The target was a protein from Pseudonocardiaceae containing a resolvase/invertase-type recombinase catalytic domain. Its binding site was formed mostly by helices and loops, and the binder was a nanobody of 119 residues.

Target sequence: MSNLKPLAYGYLRLSPEIDDGTVRVIELKVKQHAEALGYEFATYFYEDGSGCFSAWNELLTEVQRADAHHVIVPSLDHLTSHPILRLSLLQRAQEAKVEVHELSDE

Starting nanobody: QVQLQESGGGLVQSGGSLRLSCAASRNLSSFFLMGWYRQAPGNQRELVASIIGKSNTYYVDSVKGRFTISRDIAENTVYLQMNSLNPEDTAVYYCKGLIFTGDGDYEYWGKGTQVTVSS

Predicted complex (target, then binder):
Amino acid sequence: MSNLKPLAYGYLRLSPEIDDGTVRVIELKVKQHAEALGYEFATYFYEDGSGCFSAWNELLTEVQRADAHHVIVPSLDHLTSHPILRLSLLQRAQEAKVEVHELSDE
Amino acid sequence: QVQLQESGGGLVQSGGSLRLSCAASRNLSSFFLMGWYRQAPGNQRELVASIIGKSNTYYVDSVKGRFTISRDIAENTVYLQMNSLNPEDTAVYYCKGLIFTGDGDYEYWGKGTQVTVSS
């Protein structure tokens, strides 16, 4: 029986052309990072390359439904490299009381 | 245009060591992930090791403790140090890089370098 650990979710925005082995490494590292931070890992949300970020919005809805507060992304560049759009996406997470964590090291 | 070029392959006796290098035509800090894959005759290409950022490494079980992946950002190079080699390590080794952009993900492969381990 686990403690009542805070939940964390993963968000991946990977092209379907990325090698399956690379996808699995990124998934493993996202889950491991959540666990290293003391969270229980729930599941991944996958964004396609369409640029509409529908999976990000669905993720934030699910995180709020579950009363969770943590999302792991591979990096903020992975979320988007557009500074104004990045701020908008992060502001939505902040308004939902969701902290976004990067996988990339210091 | 990003190009990856491997070097350091060759023939080595069982128990020996080799160090593979992969030079990138683009600053290594642009790569989210670099990795090494290998393909033996008649087999599919398989992941060997990868590195995310400066130090977040992953190794398949068959090479853990024997192989070490590292990056030298100043030299635009990723390395694979291969120790305690055995004949099962014989393969063409490929360098791979992954760059995330706002427009999409870009995956780059080198042309490969042969590693042959004699018994």
């Amino acid at each position: 029986m686990s403690n009542l650990k805070p939940l964390a979710y993963g968000y991946l925005r990977l092209s379907p052309e990325i090698d399956d082995g690379t996808v699995r490494v990124i998934e493993l590292k996202v889950k491991q990072h959540a666990e290293a931070l003391g969270y229980e890992f729930a599941t991944y949300f996958y964004e396609d390359g369409s640029g509409c970020f529908s999976a990000w919005n669905e993720l934030l809805t699910e995180v709020q439904r579950a009363d969770a507060h943590h999302v792991i992304v591979p990096s903020l560049d992975h979320l988007t490299s557009h500074p104004i759009l990045r701020l908008s996406l992060l502001q939505r997470a902040q308004e939902a009381k969701v902290e976004v964590h990067e996988l990339s090291d210091e | 245009q990003v190009q990856l070029q491997e070097s350091g392959g060759g023939l080595v006796q069982s128990g020996g060591s080799l160090r593979l290098s992969c030079a990138a035509s683009r600053n290594l800090s642009s790569f989210f992930l670099m990795g090494w894959y290998r393909q033996a005759p008649g087999n599919q290409r398989e992941l060997v090791a990868s590195i995310i950022g400066k130090s977040n490494t992953y190794y398949v079980d068959s090479v853990k403790g024997r192989f070490t992946i590292s990056r030298d950002i100043a030299e635009n190079t990723v390395y694979l140090q291969m120790n305690s080699l055995n004949p099962e390590d014989t393969a063409v080794y490929y360098c791979k890089g992954l760059i995330f952009t706002g427009d999409g993900d870009y995956e780059y492969w080198g042309k490969g370098t042969q590693v042959t381990v004699s018994s």

Residues are numbered sequentially along each chain, without an antibody numbering scheme. At the start, the nanobody's CDR2 lay against the target helix bearing V25, L28 and K29, while CDR1 met T22, I26 and P74. CDR3 reached the loop from R13 to D19 and the region around H78 and S81. All structures and outcomes here were computed, and none was measured in the laboratory. Each variant was made from, and compared with, the best design so far, called the working design.

The first replacement, I52L in CDR2, ranked far worse. Isoleucine had rested against target K29, and with leucine the complex could not be modelled reliably. The two residues are isomers, so the position of the branch probably mattered.

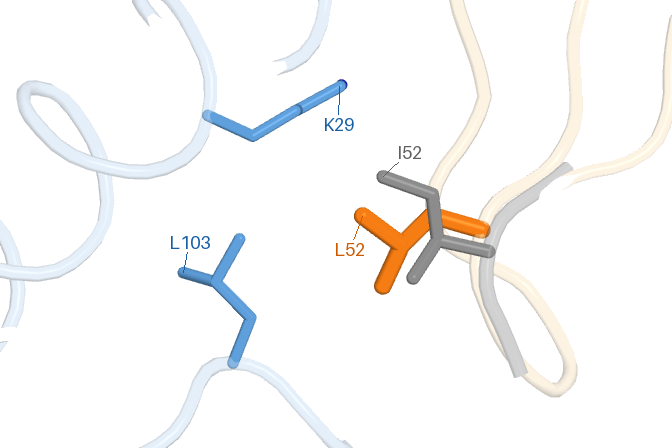
I52L is shown with target K29 and L103, with the old side chain in gray, the new one in orange and target residues in blue. Only one of the repeated predictions is pictured each time, with dashes for its possible hydrogen bonds; the discussion ignores those that don't recur across predictions.

D105E, in the binder's CDR3, was predicted to be deleterious. Aspartate had hydrogen-bonded to the backbone of target S15 and touched S15 and I18. Glutamate kept the backbone bond and the I18 contact, while reaching L14 and the S15 side chain. These contacts did not explain the decline, though a longer side chain can cost more to hold in place.

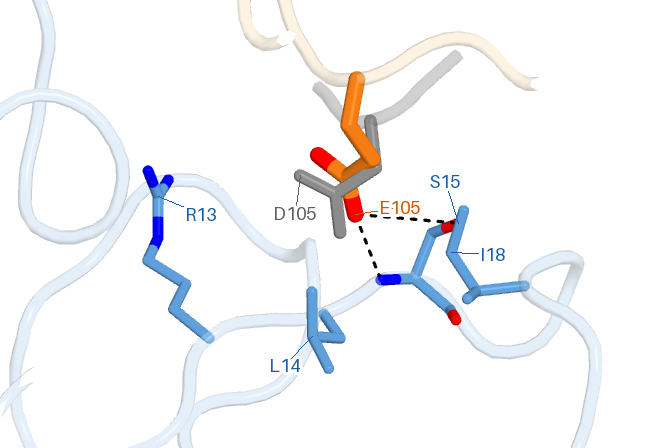
Binder D105E is shown with target R13, L14, S15 and I18.

T101W, also in CDR3, came out ahead in the prediction and entered the working design. Threonine had only grazed target D77 and S81, and tryptophan made no lasting contact itself. Nearby, however, the backbone of binder D103 gained a hydrogen bond to target R13, and binder D105 gained contact with L14 and a hydrogen bond to S15. The bulky ring may have acted indirectly by shaping the loop.

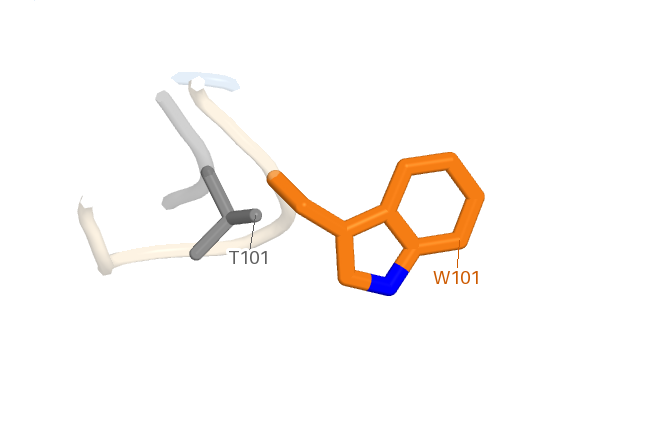
The binder replacement T101W is shown in close-up.

In CDR1, F32Y was predicted to be strongly deleterious. Phenylalanine had sat against the nonpolar target residues I26 and P74, whereas the tyrosine variant gave no dependable binding geometry. The added hydroxyl may have lacked either room or a polar partner.

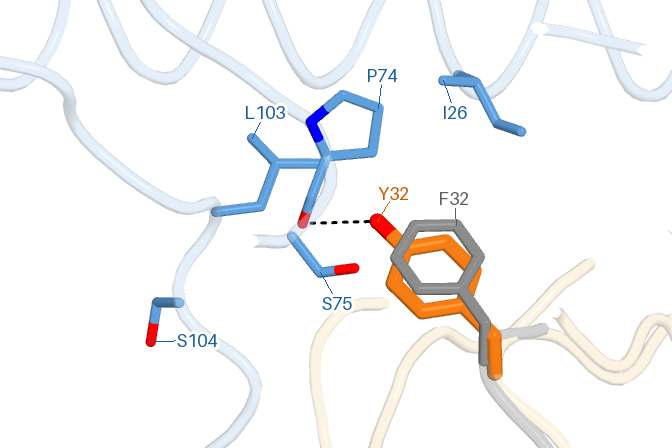
F32Y is shown with target I26, P74, S75, L103 and S104.

The CDR2 variant S55D ranked worse. Neither serine nor aspartate touched the target consistently, so direct contacts offered no explanation. Repulsion from the nearby target D105 was one possibility.

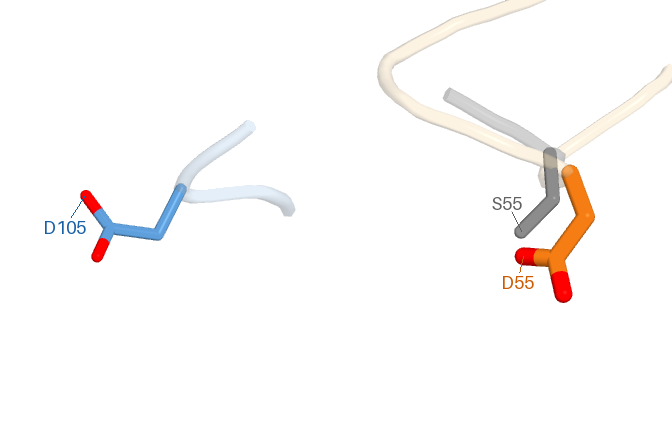
S55D is shown with target D105.

At the next position, N56D came out far behind in the prediction. Asparagine had lain against target K29 and hydrogen-bonded to it. Although a carboxylate might seem a natural partner for lysine, this variant could not be placed on the target with confidence.

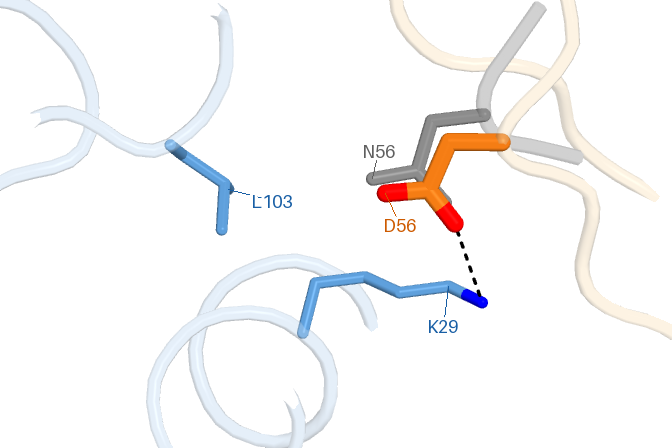
N56D is shown with target K29 and L103.

F32W, back in CDR1, ranked far worse. The phenylalanine contacts with target I26 and P74 gave way to an uncertain complex. Together with the tyrosine result, this suggested a space that fitted a phenyl ring and little more.

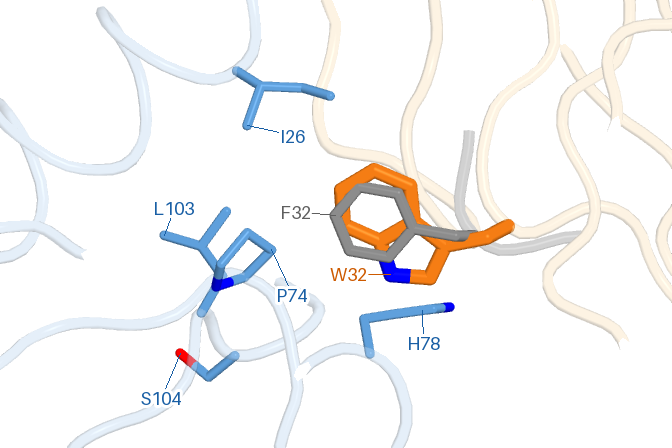
F32W is shown with target I26, P74, H78, L103 and S104.

G53I, in CDR2, was predicted to be highly deleterious. Glycine had made no persistent contact with the target, and isoleucine left no trustworthy structure to interpret. A nonpolar side chain branching close to the backbone may have been hard for the loop to accommodate.

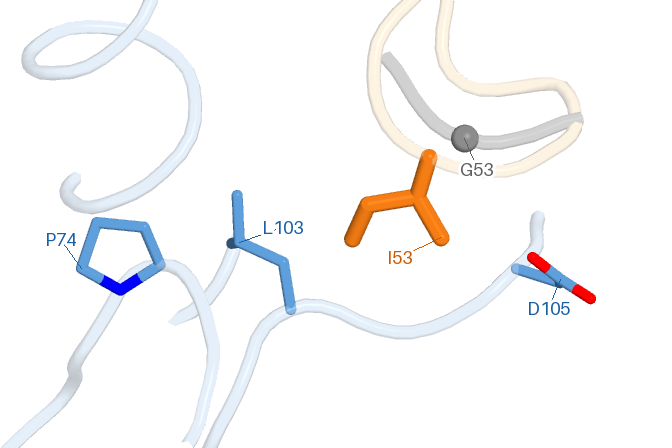
G53I is shown with target P74, L103 and D105.

The CDR2 replacement N56M ranked far worse. Methionine gave up asparagine's hydrogen bond and packing with target K29 and lay against L103, and the nanobody shifted on the target. Binder F32, L98 and F100 gained contacts, but I52 parted from target K29, F100 from L14, and G102 from S81. The asparagine thus appeared to help set the orientation of the whole binder.

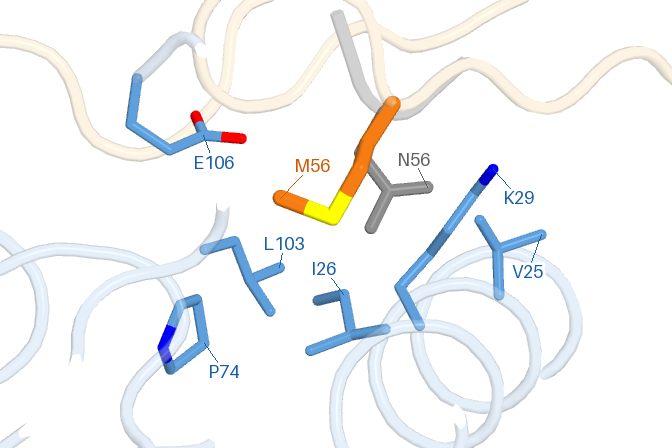
N56M is shown with the old binder laid onto the new pose, among target V25, I26, K29, P74, L103 and E106.

K96Y, at the base of CDR3, was predicted to be beneficial and joined T101W in the working design. Like lysine, tyrosine touched target T22 and hydrogen-bonded to it. Elsewhere, binder L47 gained contact with target V25, while binder L33 lost contact with T22. The ring may have supplied the same interactions from a more rigid, uncharged side chain.

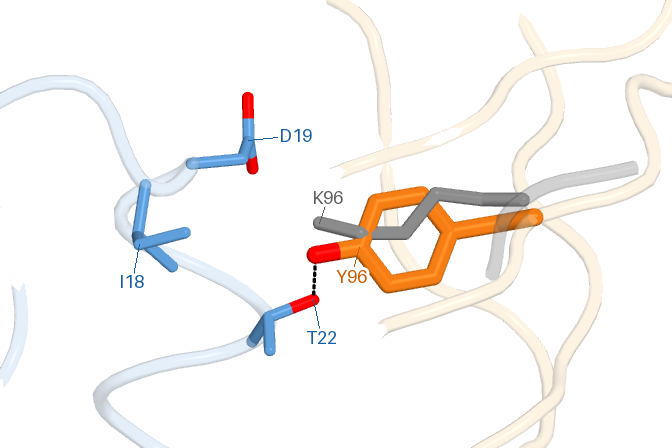
K96Y is shown with target I18, D19 and T22.

Further along CDR3, D103E came out behind in the prediction. Aspartate had hydrogen-bonded to target T80 and S81 and, through its backbone, to R13. Glutamate kept a bond to T80, formed a salt bridge with R13 and engaged H82, but lost the S81 bonds and the backbone bond. The shorter acid's network seemed to suit this loop better.

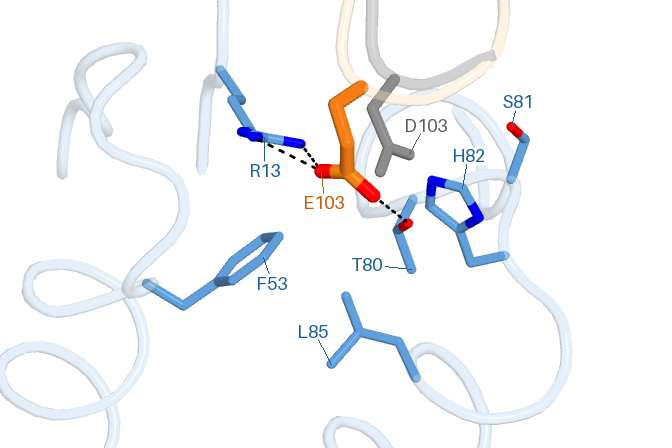
D103E is shown with target residues including R13, T80, S81 and H82.

N56Q, in CDR2, ranked far worse. Glutamine only brushed target K29, L103 and S104, without asparagine's hydrogen bond to K29. In CDR3, binder D103 also lost its bond to target T80, and binder D105 its packing against S15. One extra methylene apparently put the amide out of position.

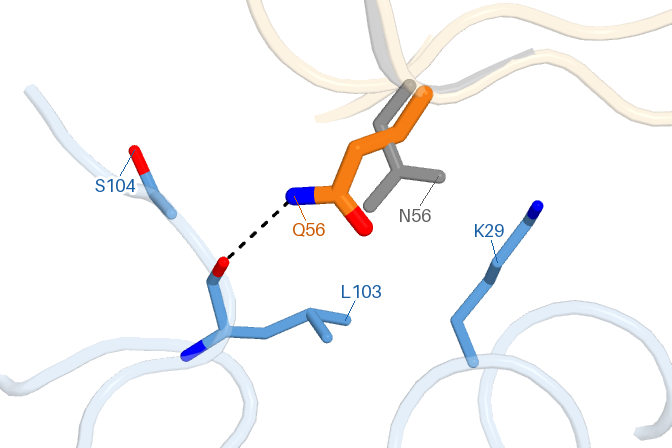
N56Q is shown with target K29, L103 and S104.

N56D, tried again now that the working design carried K96Y, was predicted to be deleterious. This time aspartate stayed against target K29 and formed a salt bridge in place of the neutral hydrogen bond. The penalty was milder than before, but the charge pair may not have repaid the cost of removing water from the carboxylate.

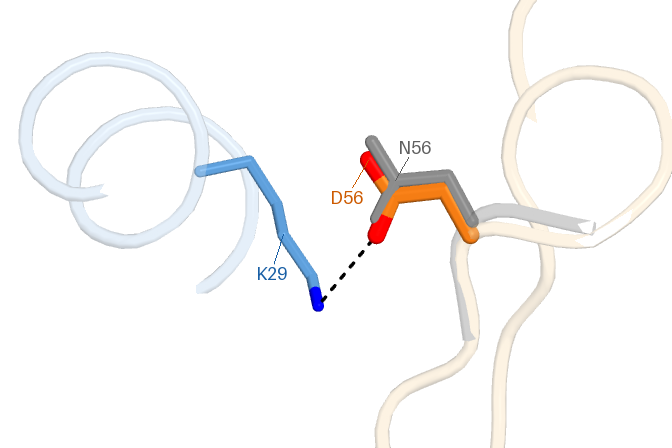
N56D is shown with target K29.

In CDR3, L98V came out far behind in the prediction. Leucine had made only glancing contact with target I18, T22 and I26, yet the valine variant had no reliable placement. Such light contacts did not account for so large an effect, and leucine may also have supported the binder's own structure.

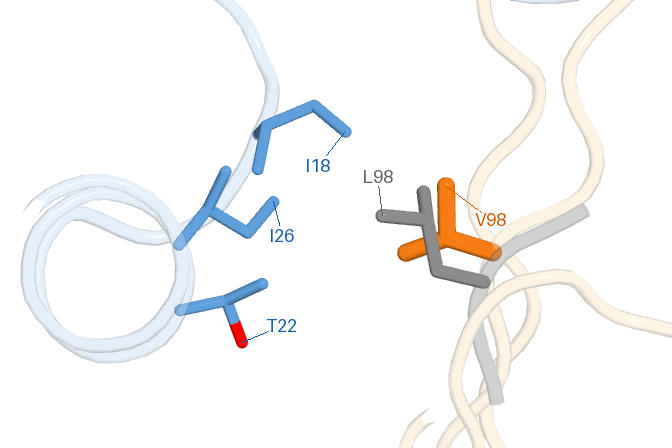
L98V is shown with target I18, T22 and I26.

E107W, near the end of CDR3, ranked far worse. Glutamate had touched target I18 and hydrogen-bonded to the backbone of D19. Tryptophan spread across S15, E17 and I18, and binder L33, L98 and F100 gained contacts, but the D19 bond disappeared. Broader packing seemed a poor substitute for that polar link.

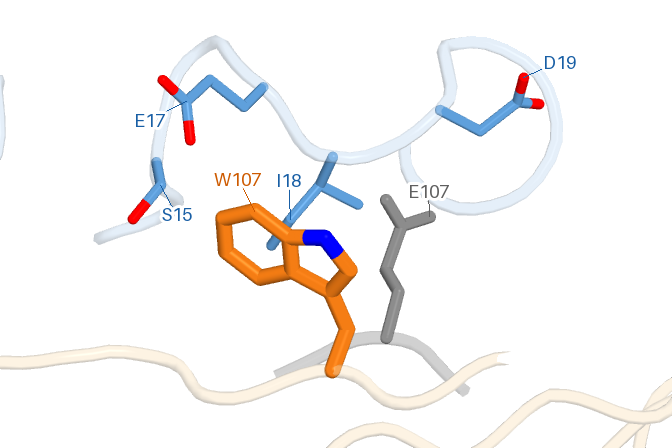
E107W is shown with target S15, E17, I18 and D19.

The CDR3 replacement G102S was predicted to be neutral and was not retained. Serine preserved glycine's hydrogen bond to target S81, which used the binder's backbone. Binder F100 gained contact with target P74, perhaps offsetting the hydrogen bonds lost from binder D103 and D105 to target R13, T80 and S15.

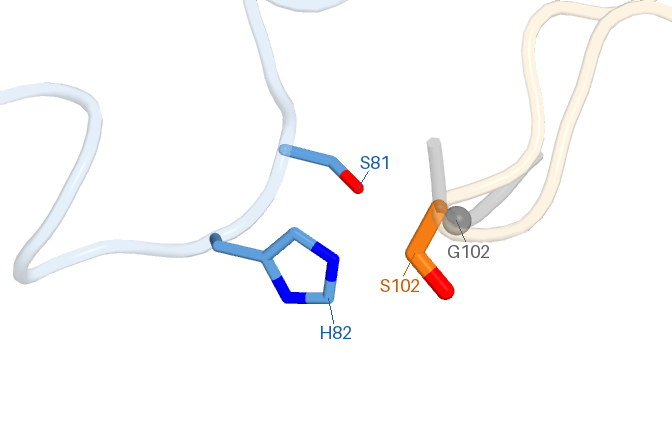
G102S is shown with target S81 and H82.

F100L, in the same loop, ranked worse. Leucine still touched target L14 and H78, as phenylalanine had, but binder G102, D103 and D105 lost hydrogen bonds to target S81, R13 and S15, respectively. The aromatic ring probably helped hold its neighbours in position.

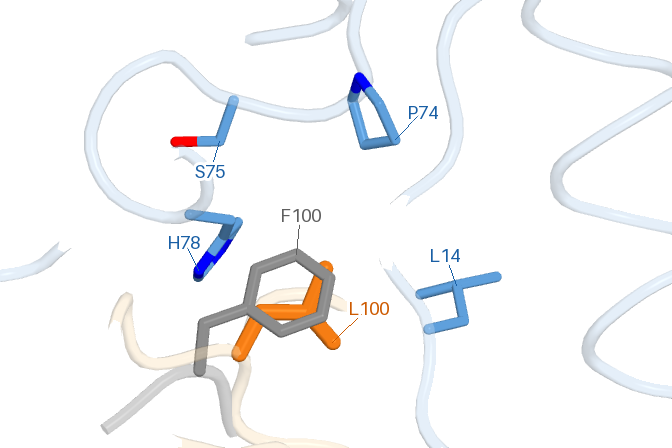
F100L is shown with target L14, P74, S75 and H78.

G53K, in CDR2, came out ahead in the prediction and was kept. Where glycine had lacked a steady partner, lysine lay against target D105. The backbones of binder K54 and S55 gained hydrogen bonds to that aspartate, and N56 gained one to the backbone of target S104. Unlike isoleucine, lysine is unbranched and positively charged, which may have suited the target's acidic C-terminal segment, although no salt bridge was seen.

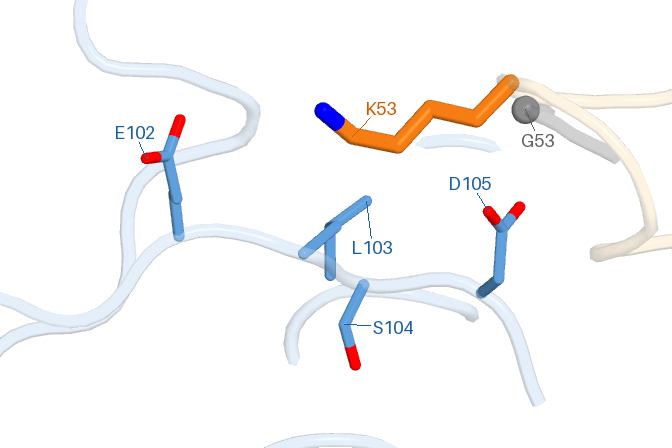
G53K is shown with target E102, L103, S104 and D105.

The best design overall combined G53K, K96Y and T101W. It ranked far better than the starting nanobody, and its interface was predicted with confidence.

Final nanobody: QVQLQESGGGLVQSGGSLRLSCAASRNLSSFFLMGWYRQAPGNQRELVASIIKKSNTYYVDSVKGRFTISRDIAENTVYLQMNSLNPEDTAVYYCYGLIFWGDGDYEYWGKGTQVTVSS

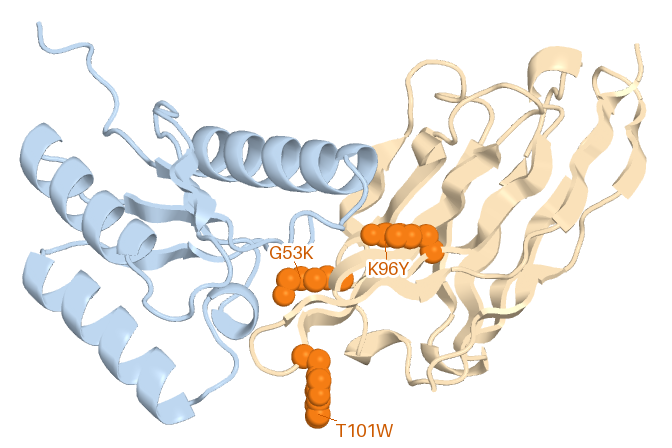
The whole final complex is shown with the target in pale blue, the binder in pale orange and the side chains that differ from the start as orange spheres.

Against this target, the predictions favored closely fitted nonpolar side chains among precisely placed polar ones. Binder F32 served best against target I26 and P74, F100 against L14 and H78, and I52 and the short neutral amide of N56 against K29. CDR3 did best with short acids at 103 and 105, facing target R13, S15, T80 and S81, with glutamate at 107 for the D19 backbone, and with leucine at 98. Binder Y37, R45, L47 and Y58 also contacted the target between D19 and L28, but were never varied.

The predicted gains came from tyrosine at 96 beside target T22, tryptophan at 101 without steady contact of its own, and a flexible, basic residue at 53 beside target D105. The predictions disfavored larger rings at 32, altered branching at 52 or 98, isoleucine at 53, aspartate at 55, every replacement tried at 56, leucine at 100, longer acids at 103 and 105, and tryptophan at 107.